# Designing a minibinder against a bacterial DUF3368 domain-containing protein

Target sequence: MAELSTPPPVIDTSPLIFLTTANYLHLLQTLYPKVLVPQMVATEIEQYGEADPTFQAVQAVDWLIETEISSISKAVQDFNLDPGESAVLTWAKQHPGTEAILDDLAGRRCAKRLGIPVRGTLGLVLAAKQRGHLPAARPVIADLKQAGMYLSDRVIDQALALVGE

Starting binder: LRELTPEERAEDRLRNAAELSRKLQEYVAERTKEIKKKLAEASKSEKAFKEFIQAVLDFPLRAKLMIKQITNILEGQDNPF

Predicted starting complex, target first:
Amino acid sequence: MAELSTPPPVIDTSPLIFLTTANYLHLLQTLYPKVLVPQMVATEIEQYGEADPTFQAVQAVDWLIETEISSISKAVQDFNLDPGESAVLTWAKQHPGTEAILDDLAGRRCAKRLGIPVRGTLGLVLAAKQRGHLPAARPVIADLKQAGMYLSDRVIDQALALVGE
Amino acid sequence: LRELTPEERAEDRLRNAAELSRKLQEYVAERTKEIKKKLAEASKSEKAFKEFIQAVLDFPLRAKLMIKQITNILEGQDNPF
């Protein structure tokens, strides 16, 4: 049973890029009423330029809420992560129960060490399928690969088996 | 799947990283060609110039993302979603 006041998840750059490039950014809203974007992640997306489709897509929606942290947590600093991942994990550490949405191995290891719930881009697709918001995960996975996300055949087979495809 | 030896796991990581590195090489070649085309057109209109600039800005950030994925493979990523 989901709690009424479940905190919004906090998202890194990679899932935003892959979902936007594959035209599935809206998938986030089927799972979450609001999603938090750390200022450091927003800054990274701005480096793509104001005409970039990812930047424009993120700016076009009102359910991606930019947030700030005052400093990176010392526990997170020890993992030597990119600034966006560090901000994501610091926020989640400071707000217990917050899910971190990120793909990178180092960030996922940090989340595991600190007890932060973590989900990657593929996990979002699977969650949406399991909740009945997608008729099938397989075509979305194919679109994510075409968008540049590396997914081995083994990982794809495991994901599809999990959702009965 | 049978359990892999440490040597077999290392070979598997190298093979997967080499495959993605090949895709990065293809991406670099294709984007370089596209950027050259856009450069040739860039003086013809403000729209063409903006398209050239956007292609130049997008290229290194996309390449960085691919490089990061290669690094993850070499460090043993197994993705559980």

All structures and outcomes here reflect a computer model's picture of the interface rather than laboratory measurement.

## The binder's two ends and its helices

Problem: What do the binder swaps Leu61→His, Arg62→Phe and Phe81→Leu do together?

Solution: The modelled interface deteriorates sharply. Originally, Leu61 and Arg62 in the second helix rest against target Tyr48, while the terminal Phe81 nestles among target Leu122, Leu126, Ala159 and Leu162. The mutant cannot be placed reliably, so no single swap can be blamed.

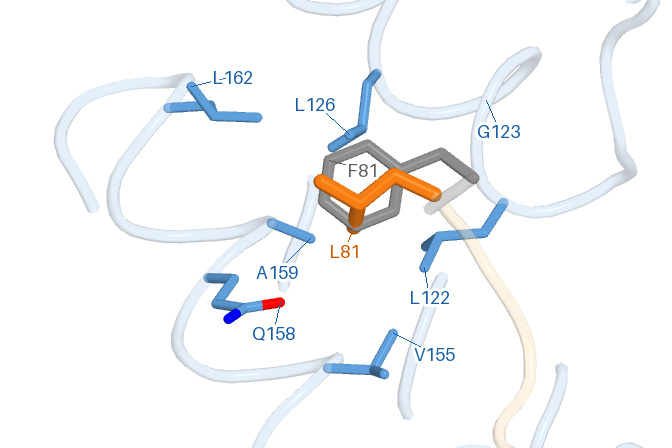
Phe81→Leu near target Leu122, Leu126 and Leu162, with the old side chain gray, the new one orange and target residues blue. Only one of the repeated predictions is pictured each time, with dashes for its possible hydrogen bonds; the description keeps to bonds found in a majority of the models.

Problem: How do Leu1→Arg and Phe81→Ala, at opposite ends of the binder, fare?

Solution: They are predicted to impair binding severely, again leaving no dependable placement. Leu1 only grazes target Arg154, so the likelier cause is trading Phe81's large ring for a methyl group in a hydrophobic pocket.

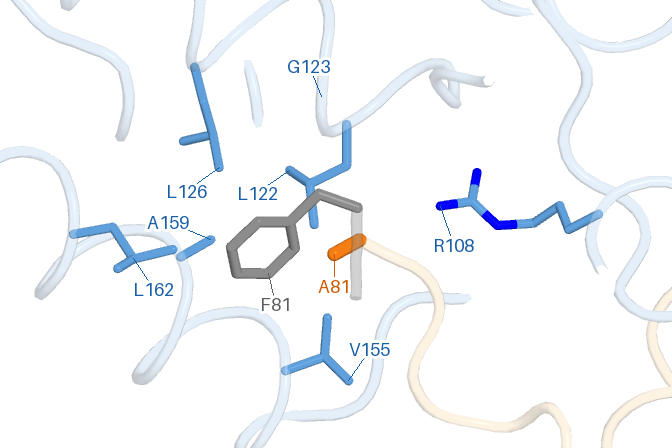
Phe81→Ala with target Leu122, Leu126 and Leu162.

Problem: What about Tyr27→Phe alone, in the first helix?

Solution: The modelled interface improves, and this mutant becomes the current lead. The swap removes a hydroxyl, but neither residue touches the target consistently, so the contacts do not explain the gain.

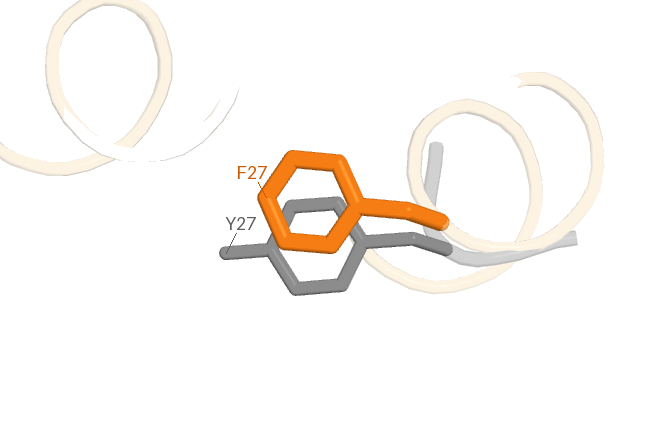
Tyr27→Phe, with no target residue close enough to draw.

Problem: How do Gln54→Arg and Phe81→Tyr compare with the current lead?

Solution: The mutant is inferior by the score. In the second helix, Arg54 gives up Gln54's contact with target Ala51, and binder Arg62 leaves target Tyr48. Tyr81 keeps most pocket contacts and hydrogen-bonds to the backbone of target Ala159, though burying a hydroxyl may carry a cost.

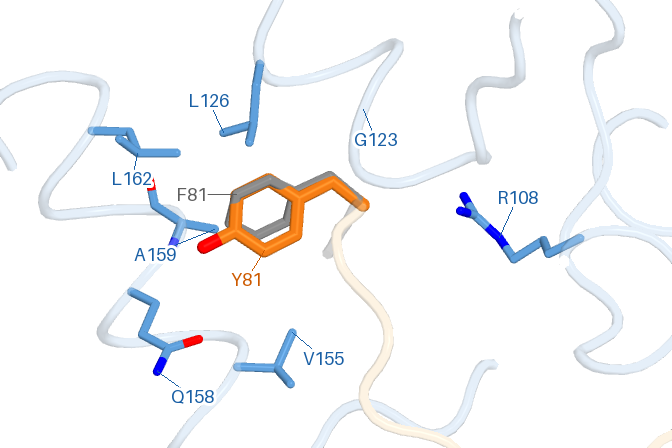
Phe81→Tyr with target Leu126, Ala159 and Leu162.

Problem: What follows from Arg2→Asp, Leu4→Ile and Asp12→Glu, near the binder's N-terminus?

Solution: The set is predicted to be harmless, but brings no gain and is not kept. The longer Glu12 reaches target Arg154 to form a salt bridge. Meanwhile, positions 2 and 4 lose touch with that arginine and binder Arg9 brings a like charge near it, perhaps cancelling the benefit.

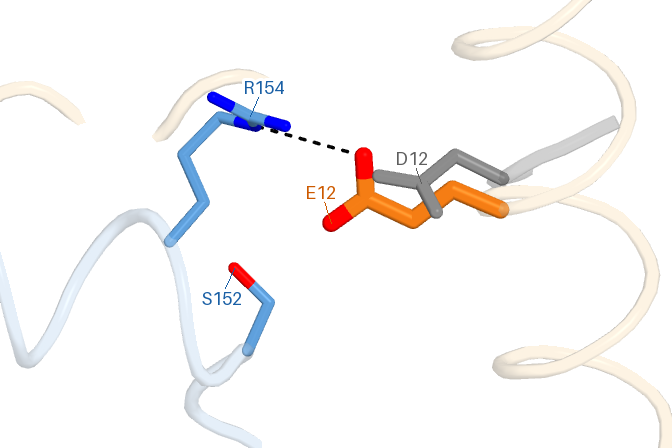
Asp12→Glu with target Ser152 and Arg154.

## Around target Tyr48 and Arg154

Problem: What happens with Ala10→Glu in the first helix and Leu61→Lys in the second?

Solution: The pair is predicted to improve binding, and both swaps join the current lead. Leu61 only lay against target Gln47 and Tyr48. Lys61 runs along target Ile17 and Tyr48, forms a salt bridge with Asp52 (which binder Arg62 gives up) and hydrogen-bonds to Thr54. A greasy stem with a charged tip seems suited to this mixed patch. Glu10 makes no lasting contact, though its contribution cannot be excluded.

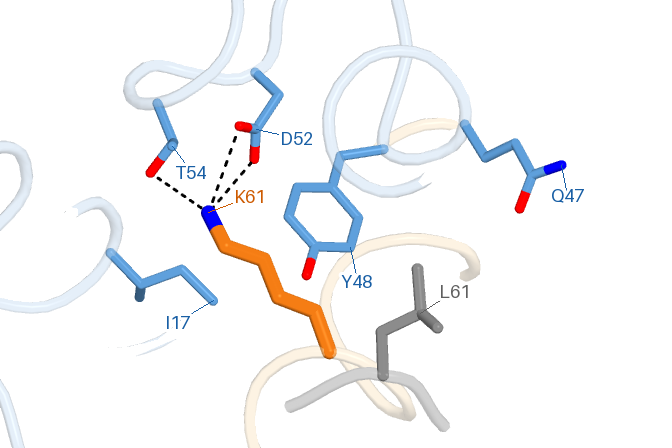
Leu61→Lys with target Ile17, Tyr48, Asp52 and Thr54.

Problem: How does the binder respond to Asp12→Glu, Ala18→Arg and Pro60→Phe?

Solution: This mutant is superior by the score and becomes the current lead. Glu12 again pairs with target Arg154, this time with binder Leu4 in place. Positions 18 and 60 stay clear of the target before and after, although removing a proline may steady the second helix. Credit cannot be divided among the three.

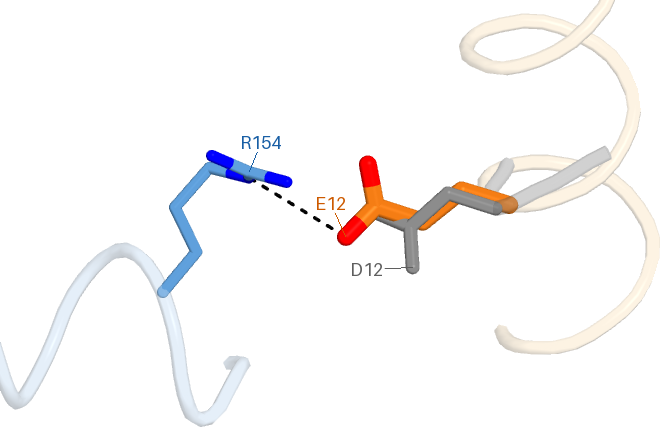
Asp12→Glu beside target Arg154.

Problem: What is the effect of Thr5→Ser, Lys61→Ile and Arg62→Met?

Solution: The modelled interface deteriorates greatly. Short, uncharged Ile61 retains only target Tyr48, losing Ile17, Asp52 and Thr54, and binder Leu57 also comes off Tyr48. Positions 5 and 62 make little or no contact either way, so losing the lysine is the likeliest cause.

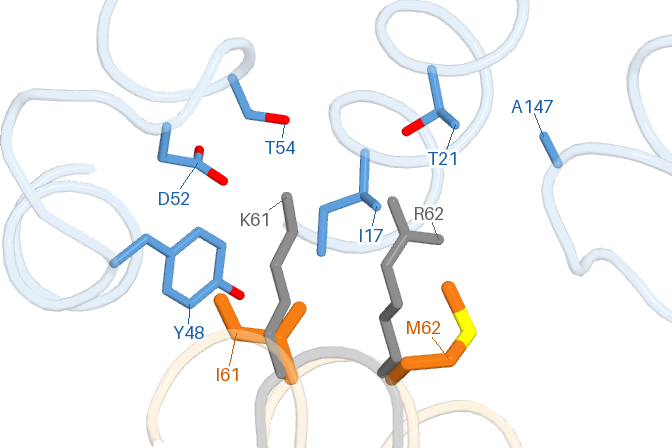
Lys61→Ile and Arg62→Met with target Thr21, Tyr48, Asp52 and Thr54.

Problem: Where do Leu4→Gln and Glu75→Gln leave the design?

Solution: It is about level by the score, and the current lead stays. Gln4 merely brushes target Arg154, which Leu4 leaned on. At the end of the second helix, position 75 hydrogen-bonds to target Arg109 through its backbone, which probably makes the charge dispensable.

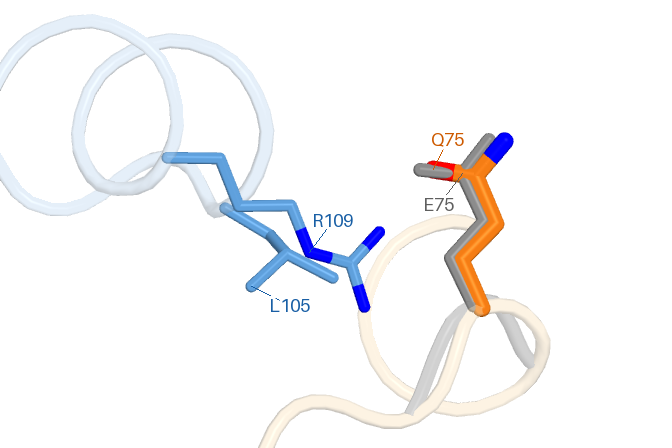
Glu75→Gln with target Leu105 and Arg109.

Problem: What comes of Glu12→Asp and Lys61→Arg, which both conserve charge?

Solution: They are predicted to be harmful. The shorter Asp12 loses the salt bridge to target Arg154. Arg61 still pairs with target Asp52 but drops the hydrogen bond to Thr54. Reach and shape apparently matter alongside charge, though either swap could be responsible.

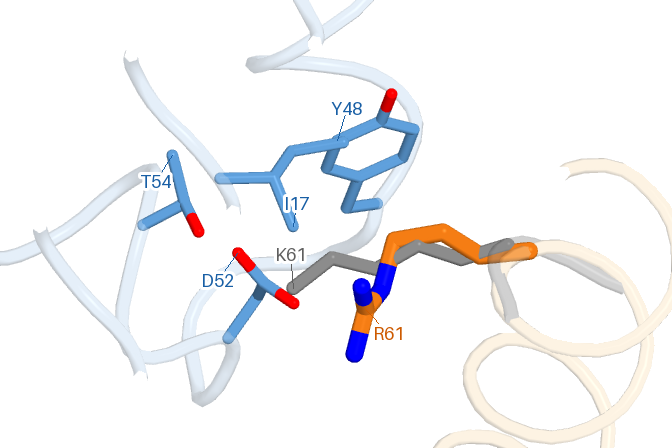
Lys61→Arg with target Ile17, Tyr48, Asp52 and Thr54.

Problem: What does Glu12→Tyr do on its own?

Solution: The modelled interface holds steady, and the current lead keeps Glu12. In place of the salt bridge, Tyr12 lies against target Ser152 and Arg154 and hydrogen-bonds to the latter's backbone. The new contacts seem to make up for the lost charge.

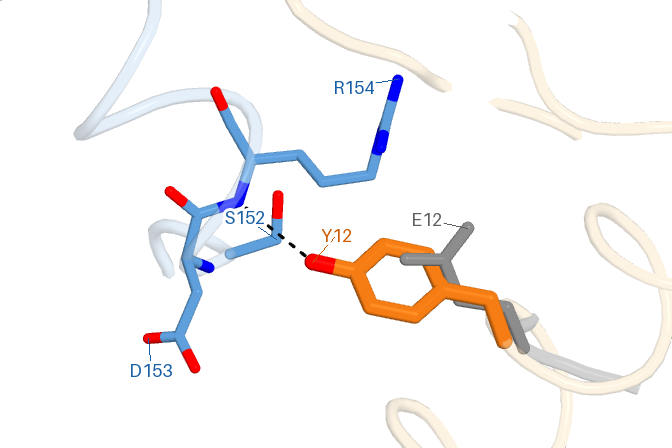
Glu12→Tyr with target Ser152, Asp153 and Arg154.

## The second helix and the tail

Problem: How does the second helix take three aromatic swaps, Lys61→Tyr, Leu65→Phe and Glu75→Tyr?

Solution: The mutant is far inferior by the score. Tyr61 loses the polar links to target Asp52 and Thr54, and Tyr75 lets go of target Arg109. Phe65 keeps target Ile17 and Phe18 and adds Ser14. The binder shifts, perhaps to accommodate the rings, and its Leu20 leaves target Tyr150.

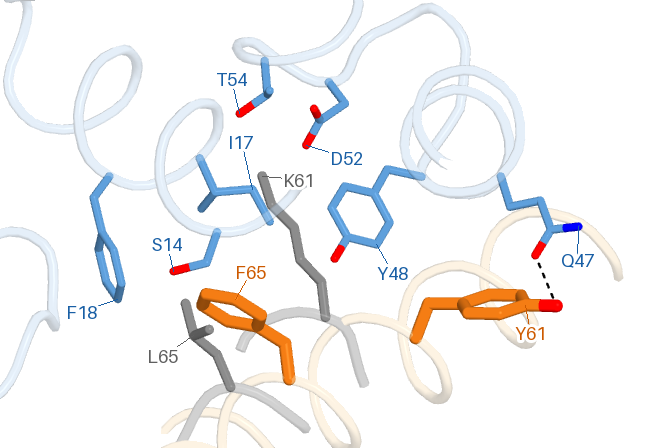
Lys61→Tyr and Leu65→Phe with target Ile17, Phe18, Tyr48 and Asp52.

Problem: What results from Lys64→Arg, Leu65→Gln and Phe81→Lys?

Solution: They are predicted to be very harmful. Arg64 keeps the salt bridge to target Glu44 and adds one to Asp82. However, polar Gln65 loses target Phe18 while hydrogen-bonding to Ser14, and Lys81 only skims the pocket, without Phe81's backbone bonds to target Gly120 and Gly123. Putting polar groups on hydrophobic surfaces probably outweighs the added bonds.

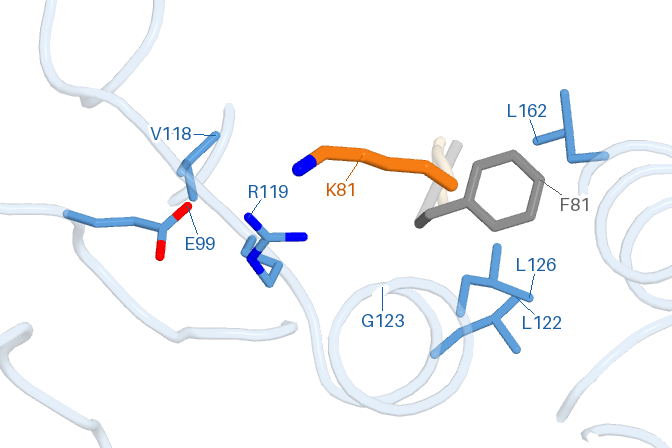
Phe81→Lys with target Leu122, Gly123, Leu126 and Leu162.

Problem: What about Asn16→Met in the first helix, with Gln77→Trp and Pro80→Glu in the tail?

Solution: The modelled interface deteriorates. Met16 still touches target Tyr150 but lacks Asn16's hydrogen bond. Trp77 trades a bond to target Asp103's backbone and contact with Leu105 for Val155, and binder Asn72 loses its bond to target Asp104. Glu80 gains a salt bridge to target Lys112, apparently too little to compensate.

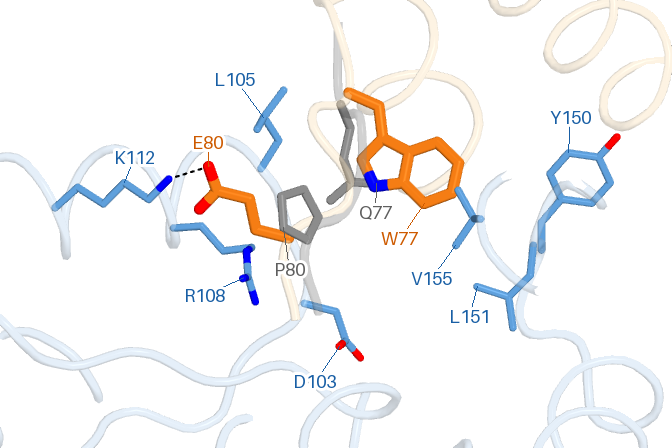
Gln77→Trp and Pro80→Glu with target Asp103, Leu105, Lys112 and Val155.

Problem: How do Lys61→Asn, Leu65→Met and Phe81→Tyr perform?

Solution: They are predicted to impair binding. Asn61 bonds to target Gln47's backbone but loses Asp52 and Thr54, and binder Lys64 parts from target Glu44. Met65 preserves leucine's contacts, while Tyr81 bonds to target Ala159 but leaves Leu122. The lost salt bridges are a plausible cause.

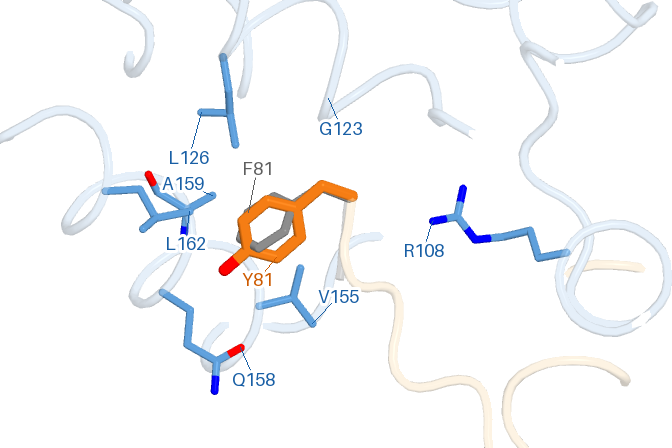
Phe81→Tyr with target Leu126, Ala159 and Leu162.

Problem: What does the single swap Lys68→Arg change?

Solution: It is predicted to be harmless, with no gain, so Lys68 stays. Lysine forms salt bridges with target Asp82 and Glu85, and arginine with Asp82 and Asp104. This acidic cluster appears to accept either positive side chain.

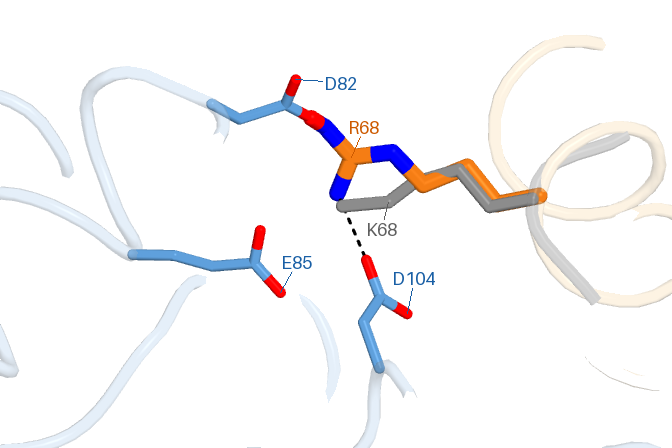
Lys68→Arg with target Asp82, Glu85 and Asp104.

Problem: What happens with Glu12→Val, Lys68→Met and Asn72→Lys?

Solution: The modelled interface deteriorates heavily. Val12 loses target Arg154, uncharged Met68 abandons the acidic cluster, and Lys72 lacks Asn72's hydrogen bonds to target Asp104 and Leu105. Binder Glu75 and Gln77 lose their bonds too, suggesting that this polar network holds together as a unit.

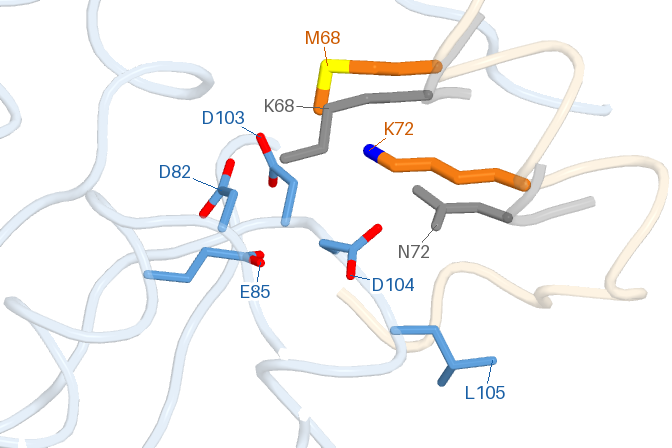
Lys68→Met and Asn72→Lys with target Asp82, Glu85, Asp104 and Leu105.

## The whole interface

The best design carries Ala10→Glu, Asp12→Glu, Ala18→Arg, Tyr27→Phe, Pro60→Phe and Leu61→Lys. It is far superior to the start by the score, and its interface is confidently predicted.

Final binder: LRELTPEEREEERLRNARELSRKLQEFVAERTKEIKKKLAEASKSEKAFKEFIQAVLDFFKRAKLMIKQITNILEGQDNPF

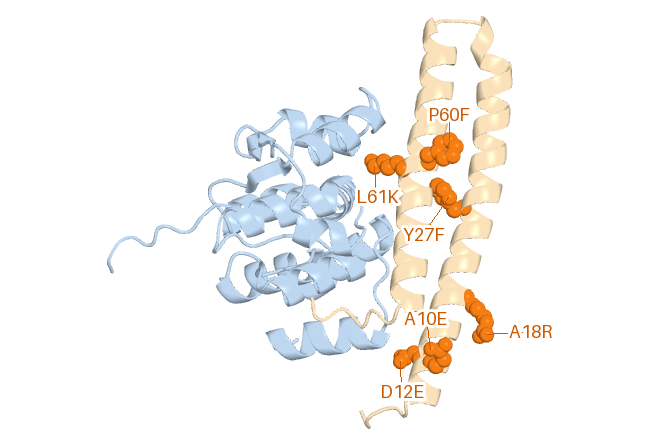
The final complex, with the target pale blue, the binder pale orange and side chains that differ from the start as orange spheres.

The predictions favor hydrophobic anchors: binder Phe81 in the pocket lined by target Leu122, Leu126 and Ala159, and binder Leu65 against target Ile17 and Phe18. They also favor positive charges along the second helix, with Lys61 reaching across target Tyr48 to Asp52 and Thr54, Lys64 facing target Glu44, and lysine or arginine at 68 facing the cluster around target Asp82.

Binder Asn72 and Gln77 supply hydrogen bonds along target Asp103 to Leu105, while binder Asn16, Leu20, Gln69 and Ile73 surround target Tyr150. Position 12 suits a side chain long enough to reach target Arg154, such as glutamate or tyrosine.

The predictions argue against small or charged residues at 81, uncharged ones at 61 or 68, and swaps that break the hydrogen bonds at 72 and 77, although each of these warnings rests on mutants with several swaps.